Researcher: Which surface does this minibinder cover? The target is a DUF5655 domain-containing protein from Alphaproteobacteria.

Target sequence: MFDWNRSCSYDEQHKRRFHMTARSRLKKLAAELALPPGSYDLRSNKAGIAVSGEITLHHDRAYIQVGQFGMSSGHGILIRTCKSRTDYTGGANHFVSLDMLDDVTALAAAVHAITGIGRNKTLSSDRRAA

Starting binder: GMLTFEEIEKEAKKFFKKMKKKVKKMSREEAEKIFLKKYKKLMYKVKDPKDLFKVDEMFVQGYKEIFSFYD

Modelled complex:
Amino acid sequence: MFDWNRSCSYDEQHKRRFHMTARSRLKKLAAELALPPGSYDLRSNKAGIAVSGEITLHHDRAYIQVGQFGMSSGHGILIRTCKSRTDYTGGANHFVSLDMLDDVTALAAAVHAITGIGRNKTLSSDRRAA
Amino acid sequence: GMLTFEEIEKEAKKFFKKMKKKVKKMSREEAEKIFLKKYKKLMYKVKDPKDLFKVDEMFVQGYKEIFSFYD
């Protein structure tokens, strides 16, 4: 378990680990969703606006943003529908807790349910998104 | 729909002014529910994902200023 809610403020080692661990979890998320290689980009910005900086996953139909919020850790993962990898400012916002990075199976189910990207193995036989 | 930071800032500042009056007539628990509900509503409307952190910081500051009433 990673301490996602411990502030990265004035703690460079924790911030480096925050980014490394978040990227690792987002790679596992992409694998759980069975996203093809090259269908998404991972970016890390330690100098971003948030205290933690930002870690982002860019897909043609989804934008995922990870960072620390002061008001609530329940908003630390943004899952946004989008029209393209380069046009992610117009989609609908959905939020889940940073702690979901430690439950990638549940996070993948949420991402699939919200955005339709990838596969959810428990739902593949139903084909409800099709 | 989706709002720019400037639009959200205007709405949030009006809300903060109203909340400074309301806290005098309600419990901390009631005020927190109203404050968090507004936060969530505006966060869902943020057009640029990078503005989410600016909106959050603005609400953190607003909370401190308003809820100091209950200290």

Modeller: It covers a patch of strands and neighbouring loops. The target's strands present L78, R80 and F95, and its loops present F69, G70, M71, H75 and N93. The binder meets them with its second and third helices and the loop between. All structures and binding effects here are computed, not measured.

Researcher: Binder Y63, in helix 3, only grazes target M71. Were the binder to carry Y63Q, how would it fare relative to the starting design?

Modeller: Likely on par, so Y63 stays. The glutamine rests more fully against target M71, while binder Y39 loses target H75. The aromatic ring seems dispensable here.

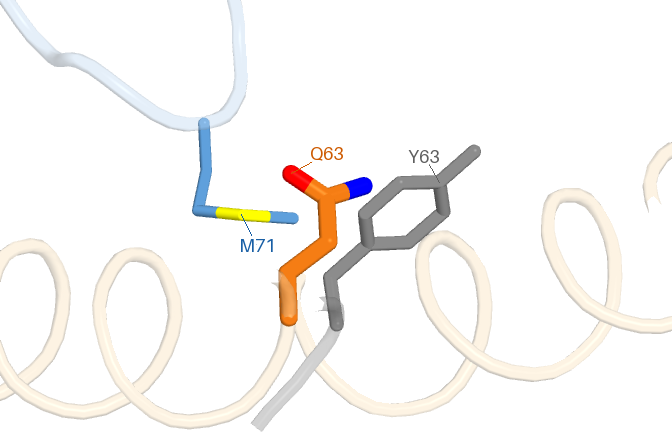
Y63Q beside target M71, with the old side chain gray, the new one orange and target residues blue. Throughout, dashed lines are the polar contacts of just the one model drawn; some don't hold up in repeat predictions, and the text doesn't count them.

Researcher: Binder K50, in helix 3, brushes target I49 and Q65. Would the K50V mutant bind more weakly than the best design so far, or more strongly?

Modeller: Probably neither; the predictions are roughly equal, and K50 stays. Valine settles against target I49, but that small hydrophobic contact apparently adds little.

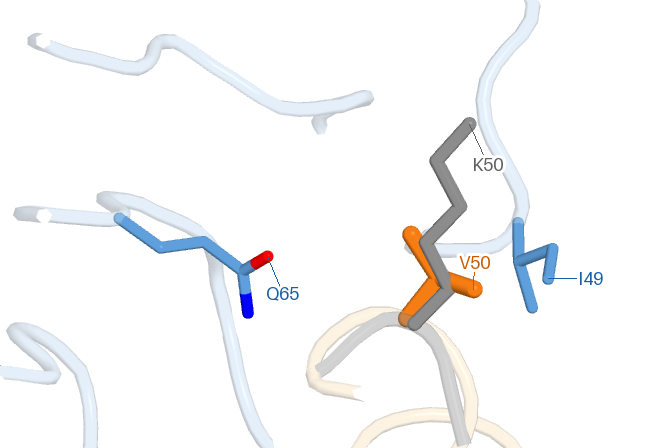
K50V with target I49 and Q65.

Researcher: Binder D56, in helix 3, lies against target F69 and hydrogen-bonds to the backbone of G70 and M71. Suppose someone swapped in D56N. Would that be an upgrade?

Modeller: No, a large predicted downgrade, and the mutant cannot be placed reliably on the target. Aspartate probably accepts hydrogen bonds from the loop's backbone NH groups. Asparagine has a similar shape, but lacks the charge and replaces one accepting oxygen with a donor.

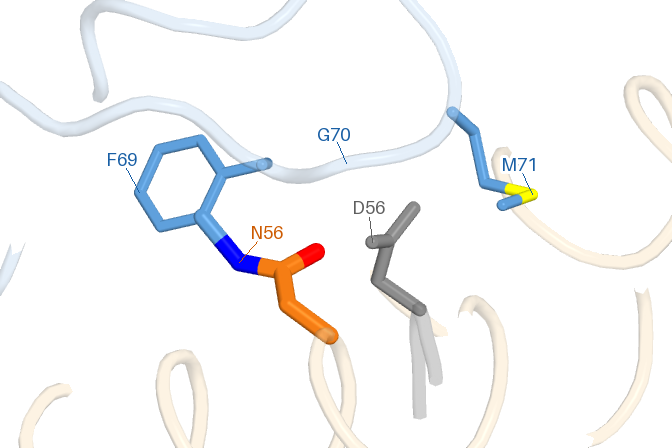
D56N with target F69, G70 and M71.

Researcher: In helix 2, binder M43 touches target F69 and F95 and has a backbone hydrogen bond with N93, which binder K45 skims. In helix 3, binder L52 nestles among target F69, L78 and F95. Is binding better with M43L, K45A and L52Q?

Modeller: No, it is predicted to be far worse, with no dependable bound arrangement. A polar glutamine in that hydrophobic cluster is a plausible cause, though the three mutations cannot be separated.

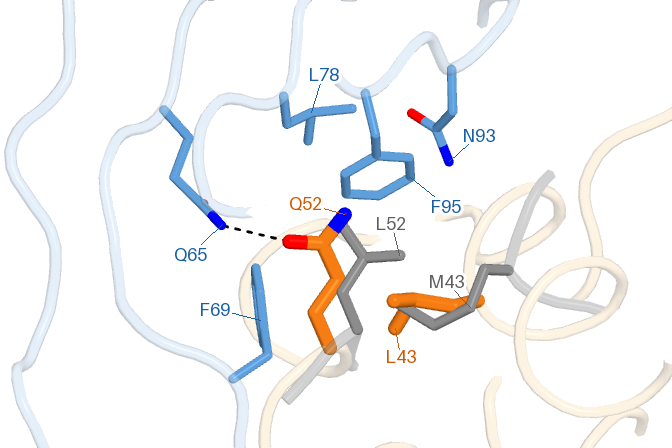
L52Q and M43L with target Q65, F69, L78, N93 and F95.

Researcher: Binder K47, in the loop, has a backbone hydrogen bond with target R80. Does K47Q weaken the interaction when joined by L52V and D56V, at the two helix 3 positions against target F69?

Modeller: Yes, the modelled interaction weakens. Q47 keeps its bond, but V52 no longer reaches target L78, and V56 loses the bonds to target G70 and M71. Binder E57 gains target I49, while binder Y39, Y44 and P49 each shed contact. The valines are the likelier culprits, though the contacts don't explain why this costs less than D56N alone.

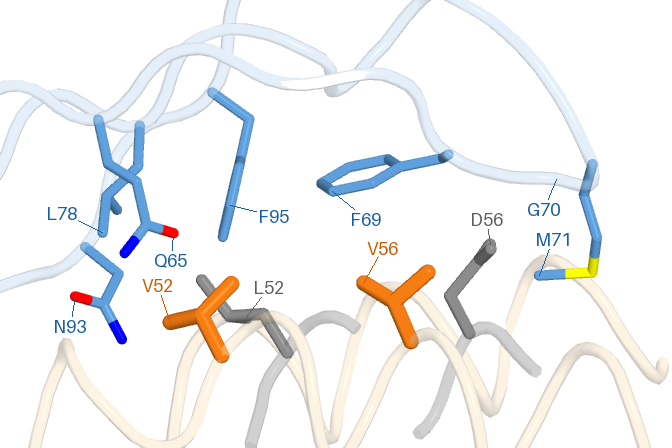
L52V and D56V with target residues including F69, G70, M71 and L78.

Researcher: Binder K40, in helix 2, leans on target H75, while binder K45 skims target N93 and binder K47 bonds to target R80. How would a mutant carrying K40S, K45R and K47L fare?

Modeller: Likely level with the best design so far, which is still the start. S40 hydrogen-bonds to target H75, R45 remains marginal, and binder P49 loses target T89. L47 keeps the bond to target R80, presumably because a backbone bond asks little of the side chain.

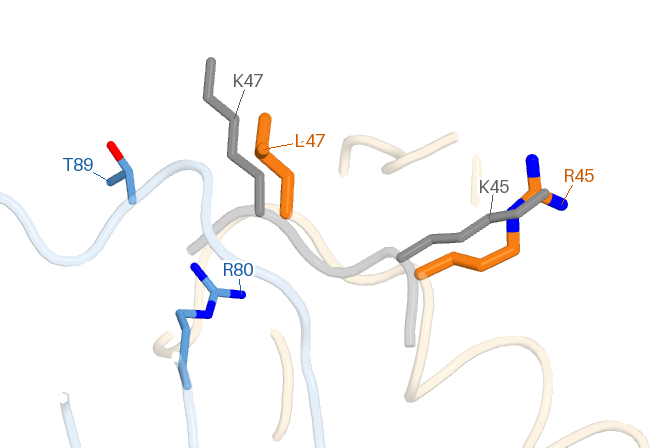
K47L and K45R with target R80 and T89.

Researcher: In helix 3, binder F53 spreads across target I49, A50, E54, Q65, G67 and F69. Binder K54 touches target I49, and binder D56 holds the loop around target G70. Would F53I, K54M and D56L make binding weaker or stronger?

Modeller: Much weaker, by prediction, and no trustworthy placement emerges. Leucine cannot supply aspartate's hydrogen bonds, which may be explanation enough given D56N, although the other mutations could contribute.

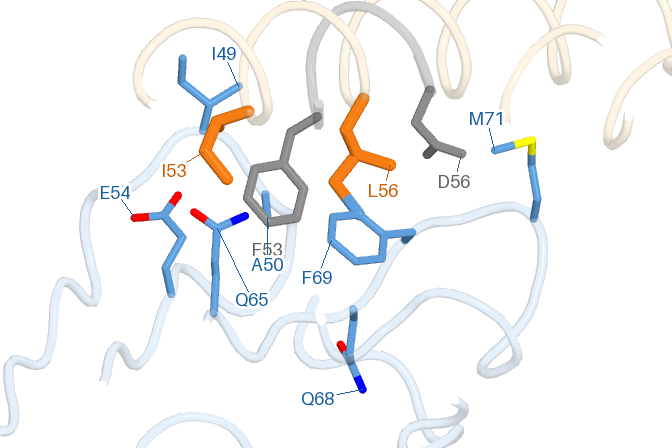
F53I and D56L with target residues including I49, Q65, F69 and M71.

Researcher: Binder D48, in the loop, has no lasting contact with the target. Would swapping in D48Y be an upgrade?

Modeller: No, the prediction is more of a wash, so D48 stays. The tyrosine reaches target T89 as binder P49 lets go of it, so one contact seems merely to replace another.

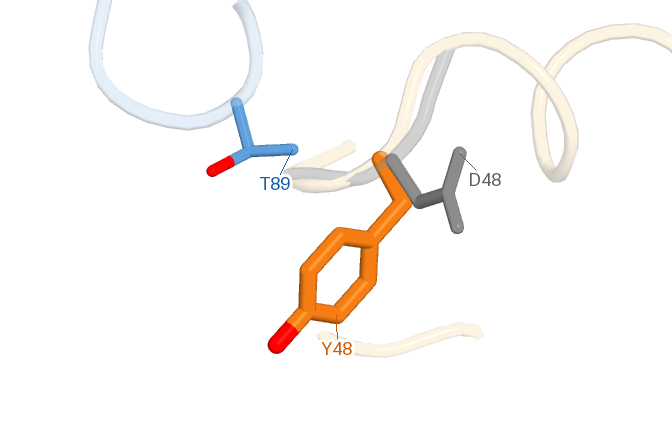
D48Y with target T89.

Researcher: Binder F35, in helix 2, touches target M71. Binder L52 sits in the hydrophobic cluster, with F53 making its broad contact alongside. Does the binder do better with F35H, L52F and F53L?

Modeller: No, it is expected to bind worse. H35 keeps target M71 and F52 adds target N93, but L53 reaches only target G53 and F69. Binder P49 loses target L78, and binder K54 loses target I49. The bulkier F52 may displace its neighbours, but no single mutation can be blamed.

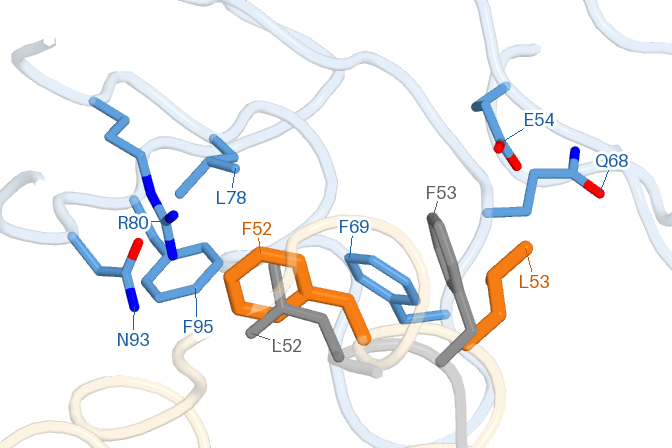
F53L and L52F with target residues including F69, L78, N93 and F95.

Researcher: Binder Y44, in helix 2, touches target N93 and F95, with a backbone hydrogen bond to the former. Binder M43 and L52 share target F69 and F95. Do M43R, Y44F and L52T weaken the interaction?

Modeller: Yes, the computed interaction weakens greatly. F44 keeps its backbone bond and target F95. R43 still meets both target rings but loses its bond to N93, and T52 only grazes target Q65 and L78. Binder L36 gains target M71, but binder P49 loses target L78 and T89, and binder D56 loses its bond to target G70. The hydrophobic cluster probably suits neither a charge nor a short polar side chain.

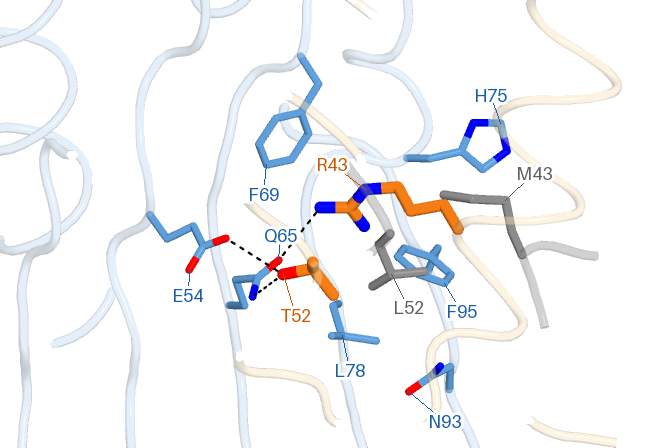
M43R and L52T with target residues including F69, L78, N93 and F95.

Researcher: Binder L36, in helix 2, just brushes target M71. Binder Y44 lies on target N93 and F95, and binder K47 bonds to target R80. Were the binder to carry L36M, Y44D and K47A, how would it fare?

Modeller: It is predicted to bind better, so this mutant becomes the best design so far. Binder M36 and Y63 now press against target M71. D44 and A47 keep their backbone bonds, although the old tyrosine's packing is gone. Enclosing target M71 more fully may help, but the credit belongs to the set.

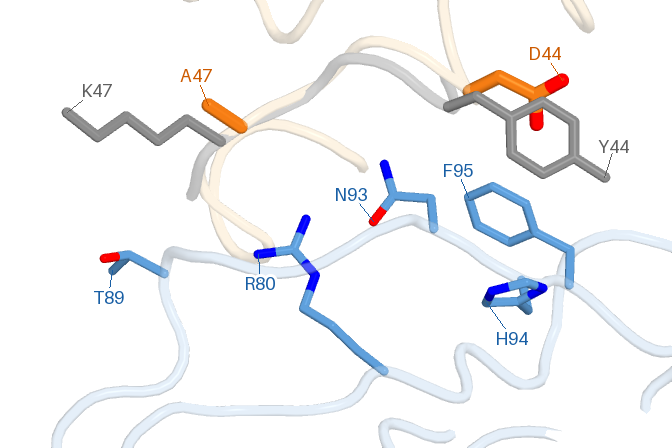
Y44D and K47A with target R80, T89, N93, H94 and F95.

Researcher: With binder Y63 now against target M71, would the Y63F mutant bind more weakly or more strongly?

Modeller: Probably neither; they come out about equal in the predictions, and Y63 stays. Phenylalanine keeps the same contact, suggesting that the hydroxyl contributes little.

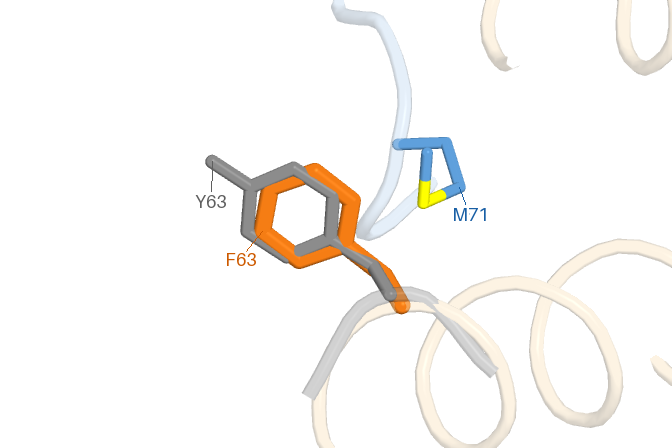
Y63F with target M71.

Researcher: In helix 2, binder Y39 spans target M71 and H75, binder K40 touches that histidine, and binder D44 has its backbone bond with target N93. Suppose someone swapped in Y39T, K40L and D44N. Would that be an upgrade?

Modeller: No, a predicted downgrade. L40 and N44 preserve the old contacts, but T39 reaches only target M71, and binder M43 also loses a contact with target H75. Threonine is probably too short to bridge the gap that tyrosine spans, though its effect isn't isolated.

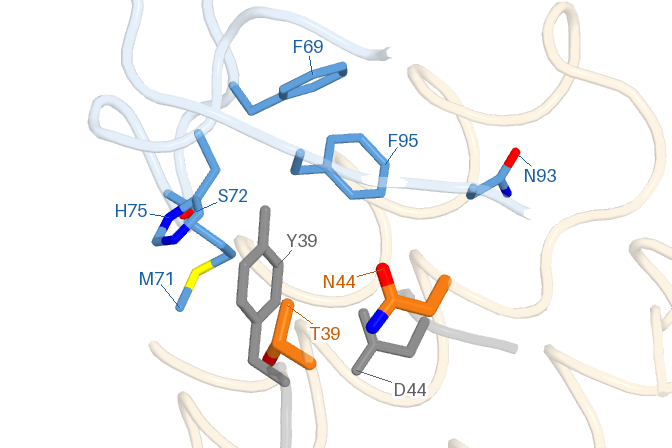
Y39T and D44N with target residues including M71, H75 and N93.

Researcher: Binder F35, Y39 and Y63 all flank target M71. Is binding better with F35A, Y39Q and Y63F?

Modeller: No, modelled binding is far worse. F63 and Q39 still touch target M71, but A35 hardly reaches it. Q39 gains a hydrogen bond to target S72, yet both it and binder M43 lose target H75. Since Y63F alone is about neutral, removing the two helix 2 rings is the likely cause.

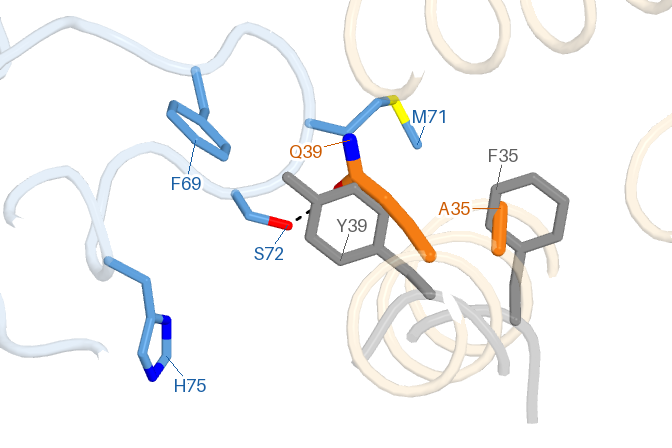
Y39Q and F35A with target F69, M71, S72 and H75.

Researcher: Binder F53 still contacts target I49, A50, E54, Q65, G67 and F69. Does F53M weaken the interaction?

Modeller: No, the interaction is predicted to tighten, and F53M is carried forward. Methionine keeps target F69 and picks up V51. Binder E57 also gains target V51, while binder K54 loses target I49. A flexible, unbranched side chain may fit here better than a rigid ring, despite its narrower reach. The earlier isoleucine and leucine are branched, but came with other mutations, so they offer no clean comparison.

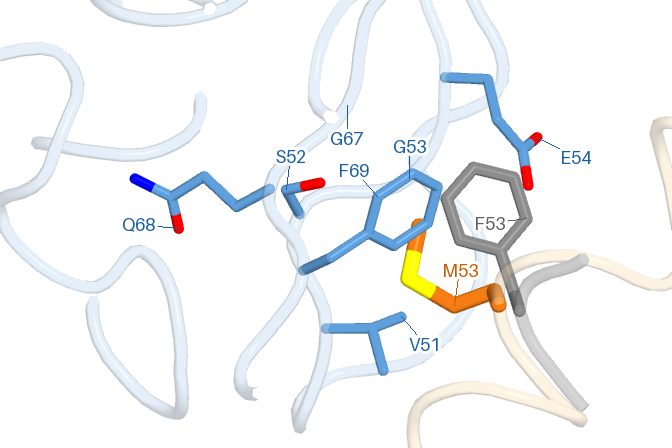
F53M with target residues including V51, G53 and F69.

Researcher: Binder E9, in helix 1, and S68, in helix 3, make no persistent target contact, while binder K40 leans on target H75. How would E9K, K40S and S68A fare against the best design so far?

Modeller: Likely better, according to the predictions, so all three are kept. K9 and A68 don't engage the target either, and S40 only skims target H75. The contacts don't explain the gain.

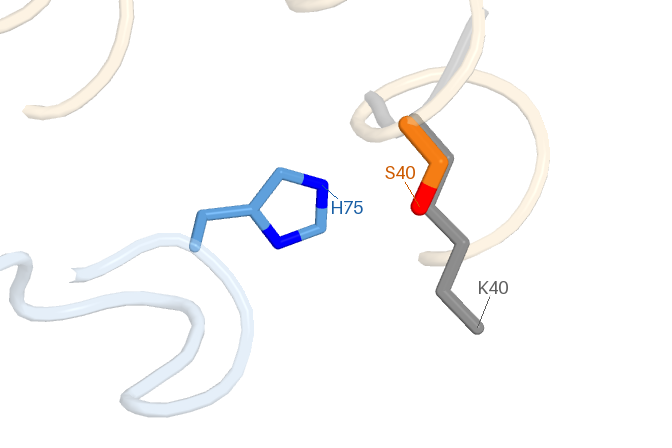
K40S with target H75.

Researcher: Which design comes out best overall?

Modeller: That mutant, which carries E9K, L36M, K40S, Y44D, K47A, F53M and S68A. It is predicted to bind far better than the start, with a confidently modelled interface.

Its sequence is: GMLTFEEIKKEAKKFFKKMKKKVKKMSREEAEKIFMKKYSKLMDKVADPKDLMKVDEMFVQGYKEIFAFYD

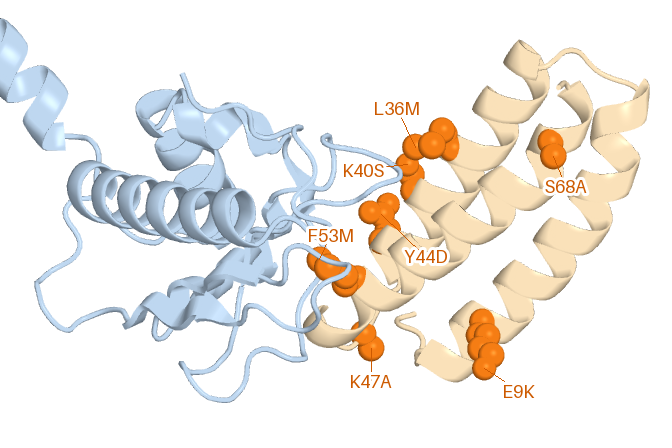
The final complex, with the target pale blue, the binder pale orange and side chains that differ from the start as orange spheres.

Researcher: What does this target want from a binder?

Modeller: The predictions favor aspartate at binder position 56, bonding to the backbone of target G70 and M71. They favor hydrophobic M43 and L52 over target F69 and F95, with binder P49 beside target L78, and methionine over phenylalanine at position 53. Around target M71, they favor a nonpolar enclosure: the binder's aromatic F35 and Y39, joined by M36, F59 and V60.

Binder positions 44, 46 and 47 make backbone bonds with target N93 or R80, and those at 44 and 47 survive varied side chains. Positions 48, 50 and 63 tolerate the mutations tried without a predicted gain. The clearest thing to avoid is replacing D56, even with asparagine. The combined mutants also argue against polar residues at 43 or 52, resizing L52, and stripping the rings from 35 and 39.